The target is the sulfur carrier protein ThiS from Rheinheimera.

Target sequence: MSEKIDIYLNGDRLQVAVGIDLQQLQQQFAADQQVAIALNTEIMPRRCWPERVLQARDQVLIFNLVAGG

Starting nanobody (each chain is numbered sequentially): EVQLVESGGGLVQPGGSLRLSCTTSTSILRFISIGWYRQAPGKQRELVASIDIFDNTNYADSMKGRFTISRDNARNTVFLEMNNLTTEDTAVYYCNAAQNFVGKPIKQYWGQGTQVTVSS

Predicted structure:
């Protein structure tokens, strides 16, 4: 069985696999959308998403970019 | 509960300047955009300026070159510097913040407004 951790996505508690990074999370929840991501109050540039592995209790905000985003 | 508090309004002579502030009760980084609208008597509320989380700014055409929006994330505050004011700038100025999270309805928050009056 895969080990799991709890994070928060847009204020909702979410269980994810240990070792998941921001790019994988974005692909799961917003694959066809232009988005911005903040992790623990830090805006995360797209180039950093594959490098940032999530930890238990991380606060993730994924913003939908409105037109021209 | 999110609260937006405006300040800096008042009476100013034509050609004068004012600096408006909007302070948010939560981290300003929770908003995809934050900015200023205004409404003069008998007119519709109109966009003045906005700034997004990447610091991209948007100005209504009539405000370009006279108004500057900026953001201080550490103080959860957005500023509007207004220069070369005319009587046509007289209005109530409102702070607006938009929250657009993936998978959730768009939410907008409004302040109560601050009066700007340009008169000799």
């Amino acid at each position: 069985m895969s080990e799991k951790i709890d994070i928060y996505l847009n204020g909702d508690r979410l269980q994810v696999a240990v070792g998941i990074d921001l790019q994988q999370l974005q692909q799961q929840f917003a694959a066809d959308q232009q988005v911005a991501i903040a992790l623990n109050t830090e805006i995360m540039p797209r180039r950093c998403w594959p490098e940032r592995v999530l930890q238990a209790r991380d606060q993730v905000l994924i913003f939908n970019l409105v037109a021209g985003g | 509960e999110v609260q937006l508090v405006e300040s800096g309004g008042g009476l100013v002579q034509p050609g004068g300047s004012l600096r408006l502030s909007c302070t948010t009760s939560t981290s300003i980084l929770r908003f995809i955009s934050i900015g200023w609208y205004r409404q003069a008597p008998g007119k519709q509320r109109e966009l003045v300026a906005s700034i997004d989380i990447f610091d991209n700014t948007n100005y209504a055409d009539s405000m370009k070159g006279r108004f500057t929006i900026s953001r201080d994330n550490a103080r959860n505050t957005v500023f509007l510097e207004m220069n070369n004011l005319t009587t046509e700038d007289t209005a109530v100025y409102y702070c607006n913040a938009a929250q657009n999270f993936v998978g959730k309805p768009i939410k907008q928050y409004w302040g109560q407004g601050t009066q700007v009056t340009v008169s000799s």

All structures and outcomes here come from computation rather than measurement, so real binding may differ.

## Mutant 1

Is complex formation favoured or disfavoured by R30H in the binder's CDR1?

Prediction: Favoured. R30 only grazes target L61 and F63, whereas H30 rests against L61. A compact ring may suit this hydrophobic strand better than a long, charged chain. This mutant becomes the current lead.

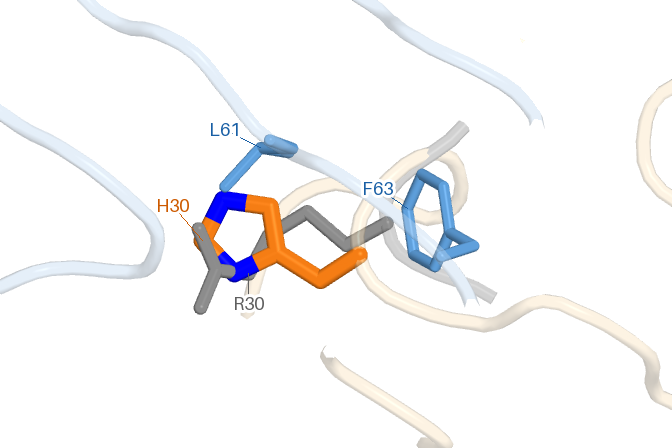
R30H beside target L61 and F63, with the old side chain gray, the new one orange and target residues blue. These views use one predicted model apiece and draw its polar contacts as dashes; the text follows the consensus of the predictions, so the two can differ.

## Mutant 2

Is pairing Q99F with V102I in CDR3 harmful or helpful?

Prediction: Very harmful, apparently. No reliable complex emerges. Q99 has no lasting target contact, but V102 nestles against target A30, I62 and N64, and its backbone hydrogen-bonds to N10 and I62. Isoleucine may crowd this site, though either replacement could be responsible.

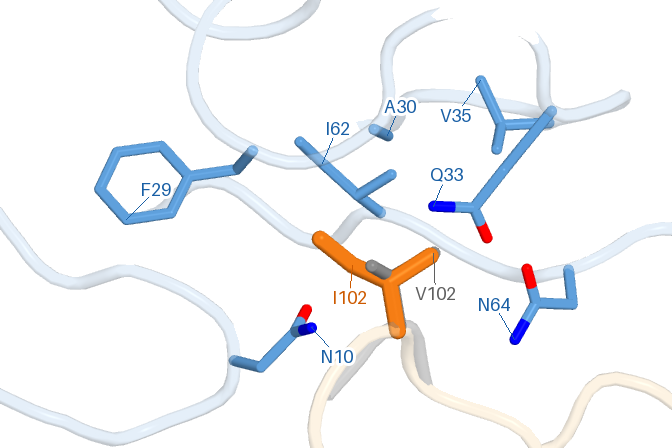
V102I among target N10, A30, I62 and N64.

## Mutant 3

Do I32T, F54Y and N100R together improve binding?

Prediction: Yes, an improvement. T32 keeps isoleucine's contacts with target F63 and L65. In CDR2, Y54 retains phenylalanine's contacts with target A36, I43 and L65, adds M44 and P45, and hydrogen-bonds to the backbone of I37 and M44, plausibly through its new hydroxyl.

R100 keeps the backbone pairing with target N64, trading asparagine's other contacts there for one with A67. Binder V102 also reaches target Q33. The credit cannot be divided, and all three replacements enter the current lead.

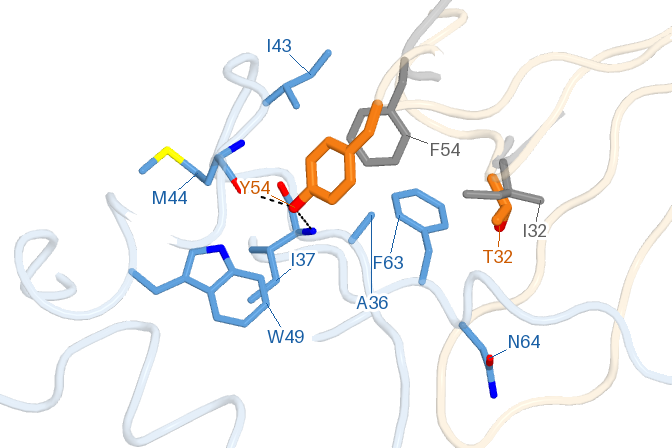
F54Y and I32T with target A36, I37, I43, M44 and F63.

## Mutant 4

What about I53V in CDR2: is it worth making?

Prediction: Probably not; binding is expected to fall. Valine still touches target I43 and F63, while binder V102 loses target Q33. With one carbon fewer, valine may fill the hydrophobic space less well. I53 stays.

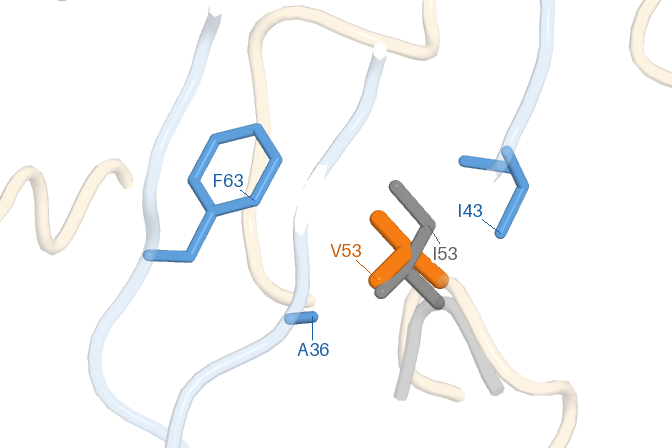
I53V near target A36, I43 and F63.

## Mutant 5

Could you say whether L29F, T32S and D52S make a favourable combination?

Prediction: No, unfavourable. Binder position 29 leaves target T41 and I43, position 32 leaves F63 and L65, and position 52 now only brushes L65. Binder F31 gains target L61 and F63, but Y54, R100 and V102 each lose a contact. This suggests a shifted pose that no single replacement can be blamed for.

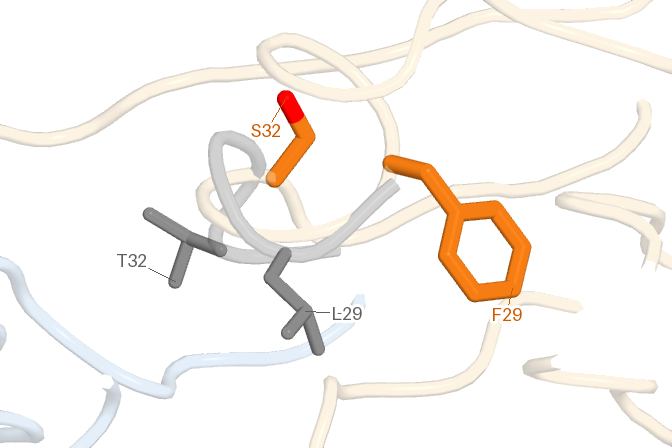
L29F and T32S, with the old binder laid onto the new pose and no target residue close enough to draw.

## Mutant 6

Is complex formation favoured or disfavoured by D52P?

Prediction: Strongly disfavoured. D52 lies against target L65, and with proline no dependable pose is found. Proline restricts the backbone and lacks an amide hydrogen, so it may distort the loop carrying binder I53 and Y54.

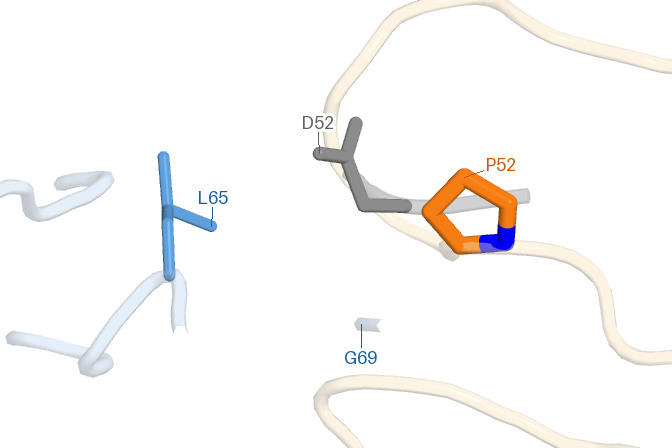
D52P near target L65 and G69.

## Mutant 7

Is L29F on its own harmful or helpful?

Prediction: Very harmful, apparently. Phenylalanine touches target T41 and I43 just as leucine does, and only the contact between binder V102 and target Q33 disappears. These contacts do not explain so large a fall.

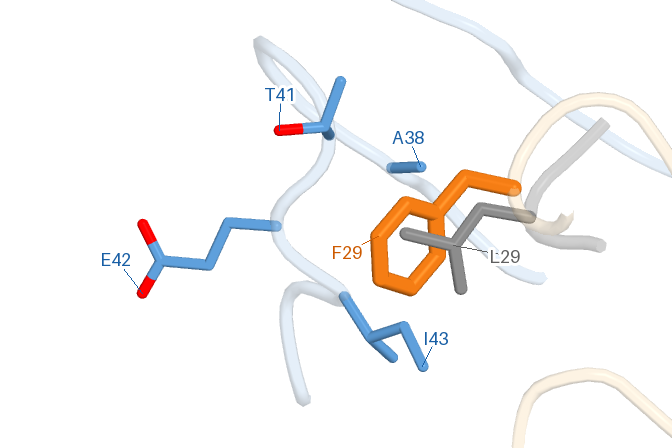
L29F beside target A38, T41 and I43.

## Mutant 8

Does the L29P, R100Y, F101Y variant improve binding?

Prediction: No, a large regression. No convincing complex forms. In the current lead, L29 meets target T41 and I43, R100 meets N64 and A67, and F101 lies on N10, L61 and F63. Both CDR1 and CDR3 change, so the cause remains open.

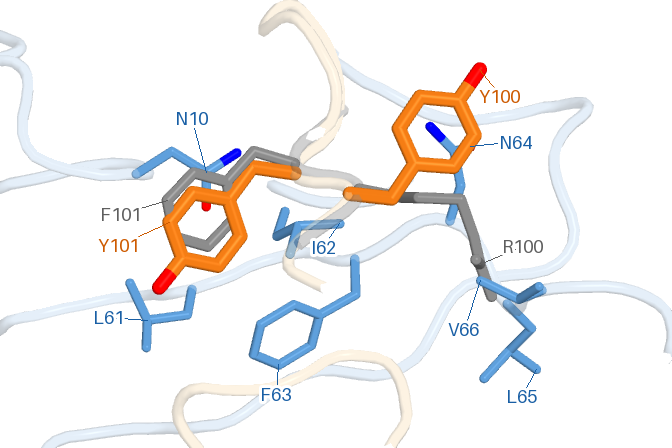
R100Y and F101Y near target N10, L61, F63 and N64.

## Mutant 9

Is it worth introducing both Y54W and F101W?

Prediction: Probably not; binding is expected to fall sharply. The binder finds no credible pose. Tryptophan may be too bulky for Y54's site around target A36 and I43, for F101's site on L61 and F63, or for both.

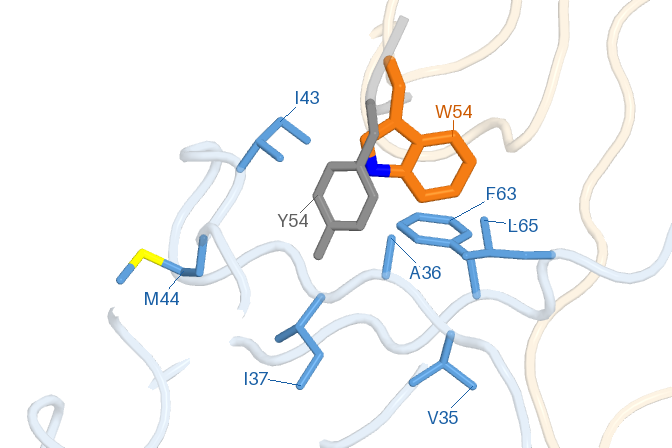
Y54W among target A36, I37, I43, M44 and L65.

## Mutant 10

Would you call D52A, R100S and F101Y a favourable set?

Prediction: No, highly unfavourable. A52 loses target L65. S100 keeps the backbone pairing with target N64 and adds a hydrogen bond there, but gives up A67. Y101 retains phenylalanine's partners, and binder V102 loses target Q33. Lost packing or a poorly accommodated hydroxyl on Y101 might contribute, but neither is tested alone.

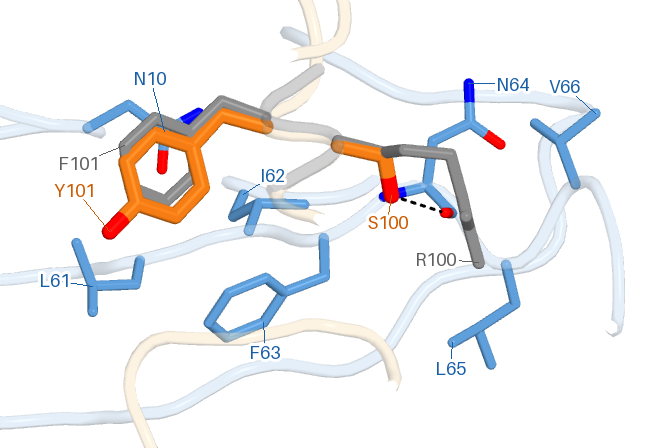
F101Y and R100S near target N10, L61, F63 and N64.

## Mutant 11

Do Y54N and K104N favour or disfavour complex formation?

Prediction: They strongly disfavour it. No trustworthy pose remains. Asparagine lacks Y54's broad ring. It also lacks the charge of K104, the CDR3 residue that forms a salt bridge with target D12 and hydrogen-bonds to the N10 backbone. Either loss could matter.

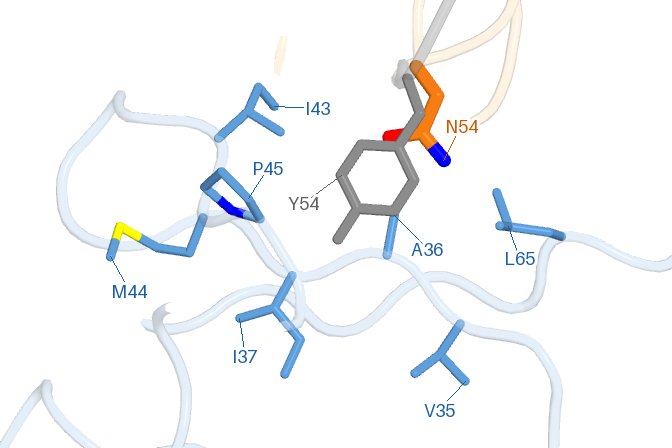
Y54N among target A36, I37, I43, M44 and P45.

## Mutant 12

Are I53T, Y54Q and K104Q together harmful or helpful?

Prediction: Very harmful, apparently. The complex cannot be placed with confidence. Threonine brings polarity to the site facing target I43 and F63, while the glutamines remove Y54's ring and the charge that pairs with target D12. Their effects cannot be separated.

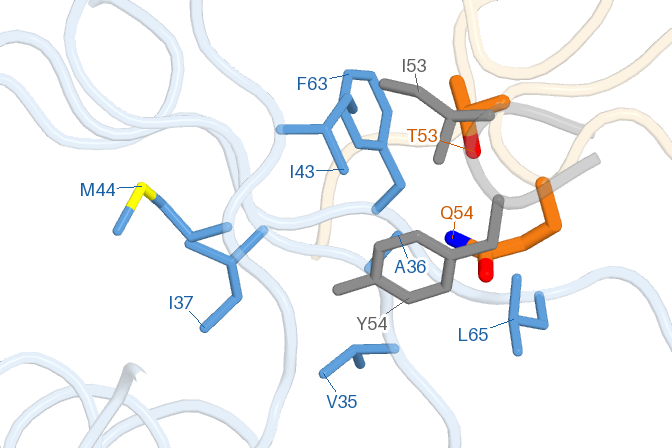
Y54Q and I53T near target A36, I43, M44 and F63.

## Mutant 13

Does T32Q represent an improvement in binding?

Prediction: No, a regression. Glutamine keeps target F63 but loses L65. Threonine and the original isoleucine touch both, suggesting that branching close to the backbone suits this spot. T32 stays.

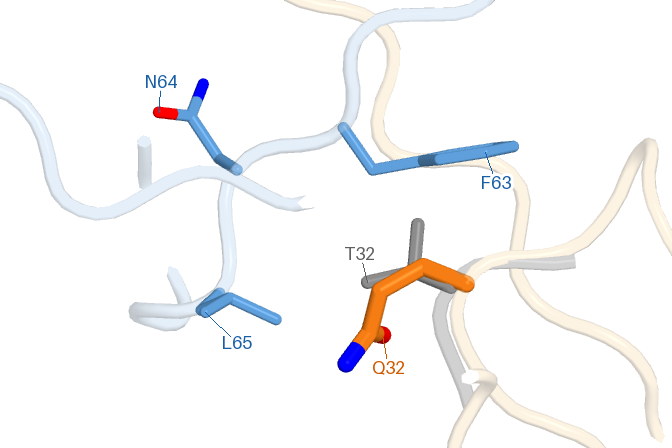
T32Q beside target F63, N64 and L65.

## Mutant 14

And Y54H: is that worthwhile?

Prediction: Probably not; a steep drop in binding is expected. This replacement alone leaves no reliable pose. Histidine is smaller and more polar than tyrosine or phenylalanine, and may poorly cover target A36, I43 and L65. It may also fall short of tyrosine's backbone partners, I37 and M44.

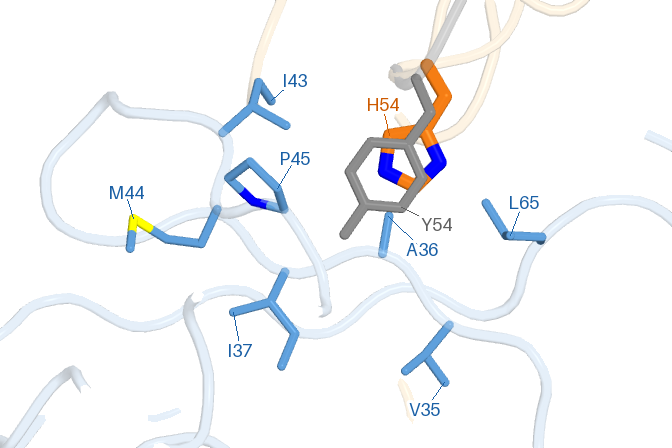
Y54H among target A36, I37, I43, M44 and L65.

## Mutant 15

Could you say whether L29R, Y54G and F101L are favourable together?

Prediction: No, unfavourable. R29 exchanges packing on target T41 and I43 for a hydrogen bond to the T41 backbone. G54 loses all of tyrosine's contacts, L101 keeps phenylalanine's partners, and binder K104 loses its hydrogen bond to target N10. A pose survives without Y54, although the contacts do not reveal why this mutant fares less badly than Y54H.

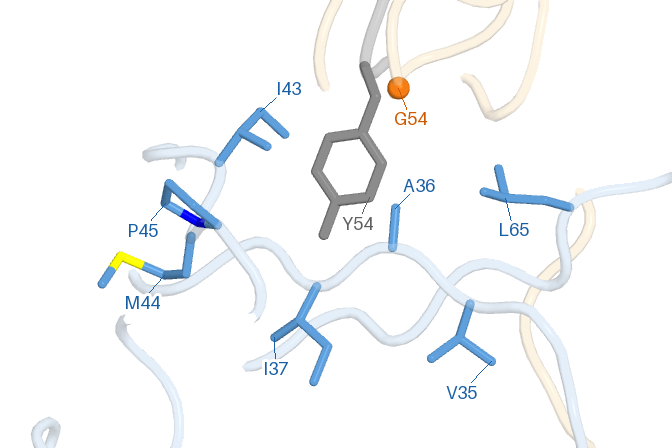
Y54G near target A36, I37, I43, M44 and P45.

## Mutant 16

Is complex formation favoured or disfavoured by L29S with I106Q?

Prediction: Favoured. Serine gives up target I43 but stays against T41 and hydrogen-bonds to its backbone, so a small polar residue may suit this loop. In CDR3, Q106 skims target A67 and G68, where isoleucine has no steady contact.

Binder R100 gains a hydrogen bond to the backbone of target L65, and V102 exchanges target Q33 for F63. Neither replacement is tested alone, and both are kept.

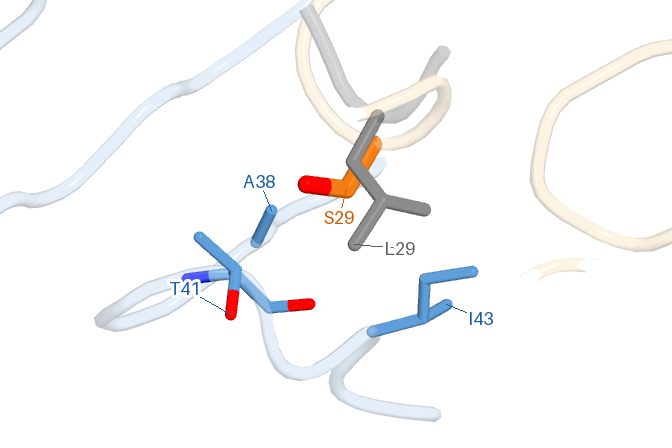
L29S beside target A38, T41 and I43.

## What the target wants

Mutant 16 is the best design overall, carrying L29S, R30H, I32T, F54Y, N100R and I106Q. It is predicted to bind far better than the starting nanobody, with moderate confidence in the modelled interface.

Final sequence: EVQLVESGGGLVQPGGSLRLSCTTSTSISHFTSIGWYRQAPGKQRELVASIDIYDNTNYADSMKGRFTISRDNARNTVFLEMNNLTTEDTAVYYCNAAQRFVGKPQKQYWGQGTQVTVSS

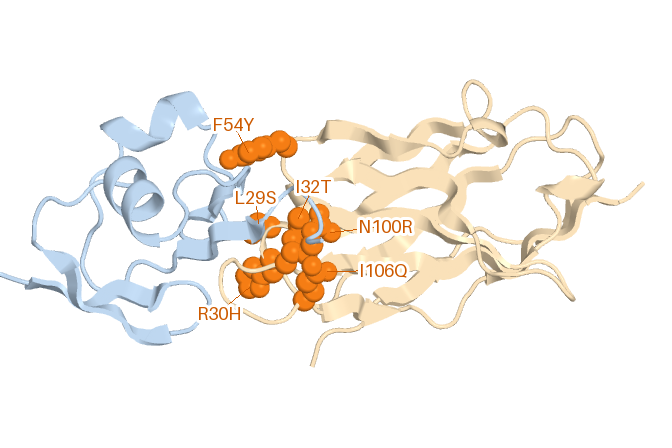
The final complex, with the target pale blue, the binder pale orange and side chains that differ from the start as orange spheres.

The predictions favour covering the target's hydrophobic surface while hydrogen-bonding to its exposed backbone. In CDR2, that means I53 against target I43 and F63, with Y54 combining an aromatic ring and bonds to target I37 and M44. In CDR1, they favour compact residues: S29 at target T41, H30 at L61, and T32 at F63 and L65.

In CDR3, the favoured design pairs the backbones of R100 and V102 with target N64 and I62. It also keeps hydrophobic F101 on target L61 and F63, and positive K104 opposite target D12, although none of these side chains is tested alone.

The clearest replacements to avoid are L29F, D52P and Y54H, followed by I53V and T32Q. Combinations that enlarge binder position 101 or 102, or remove the charge at 104, are also predicted to bind much worse, with the individual causes unresolved.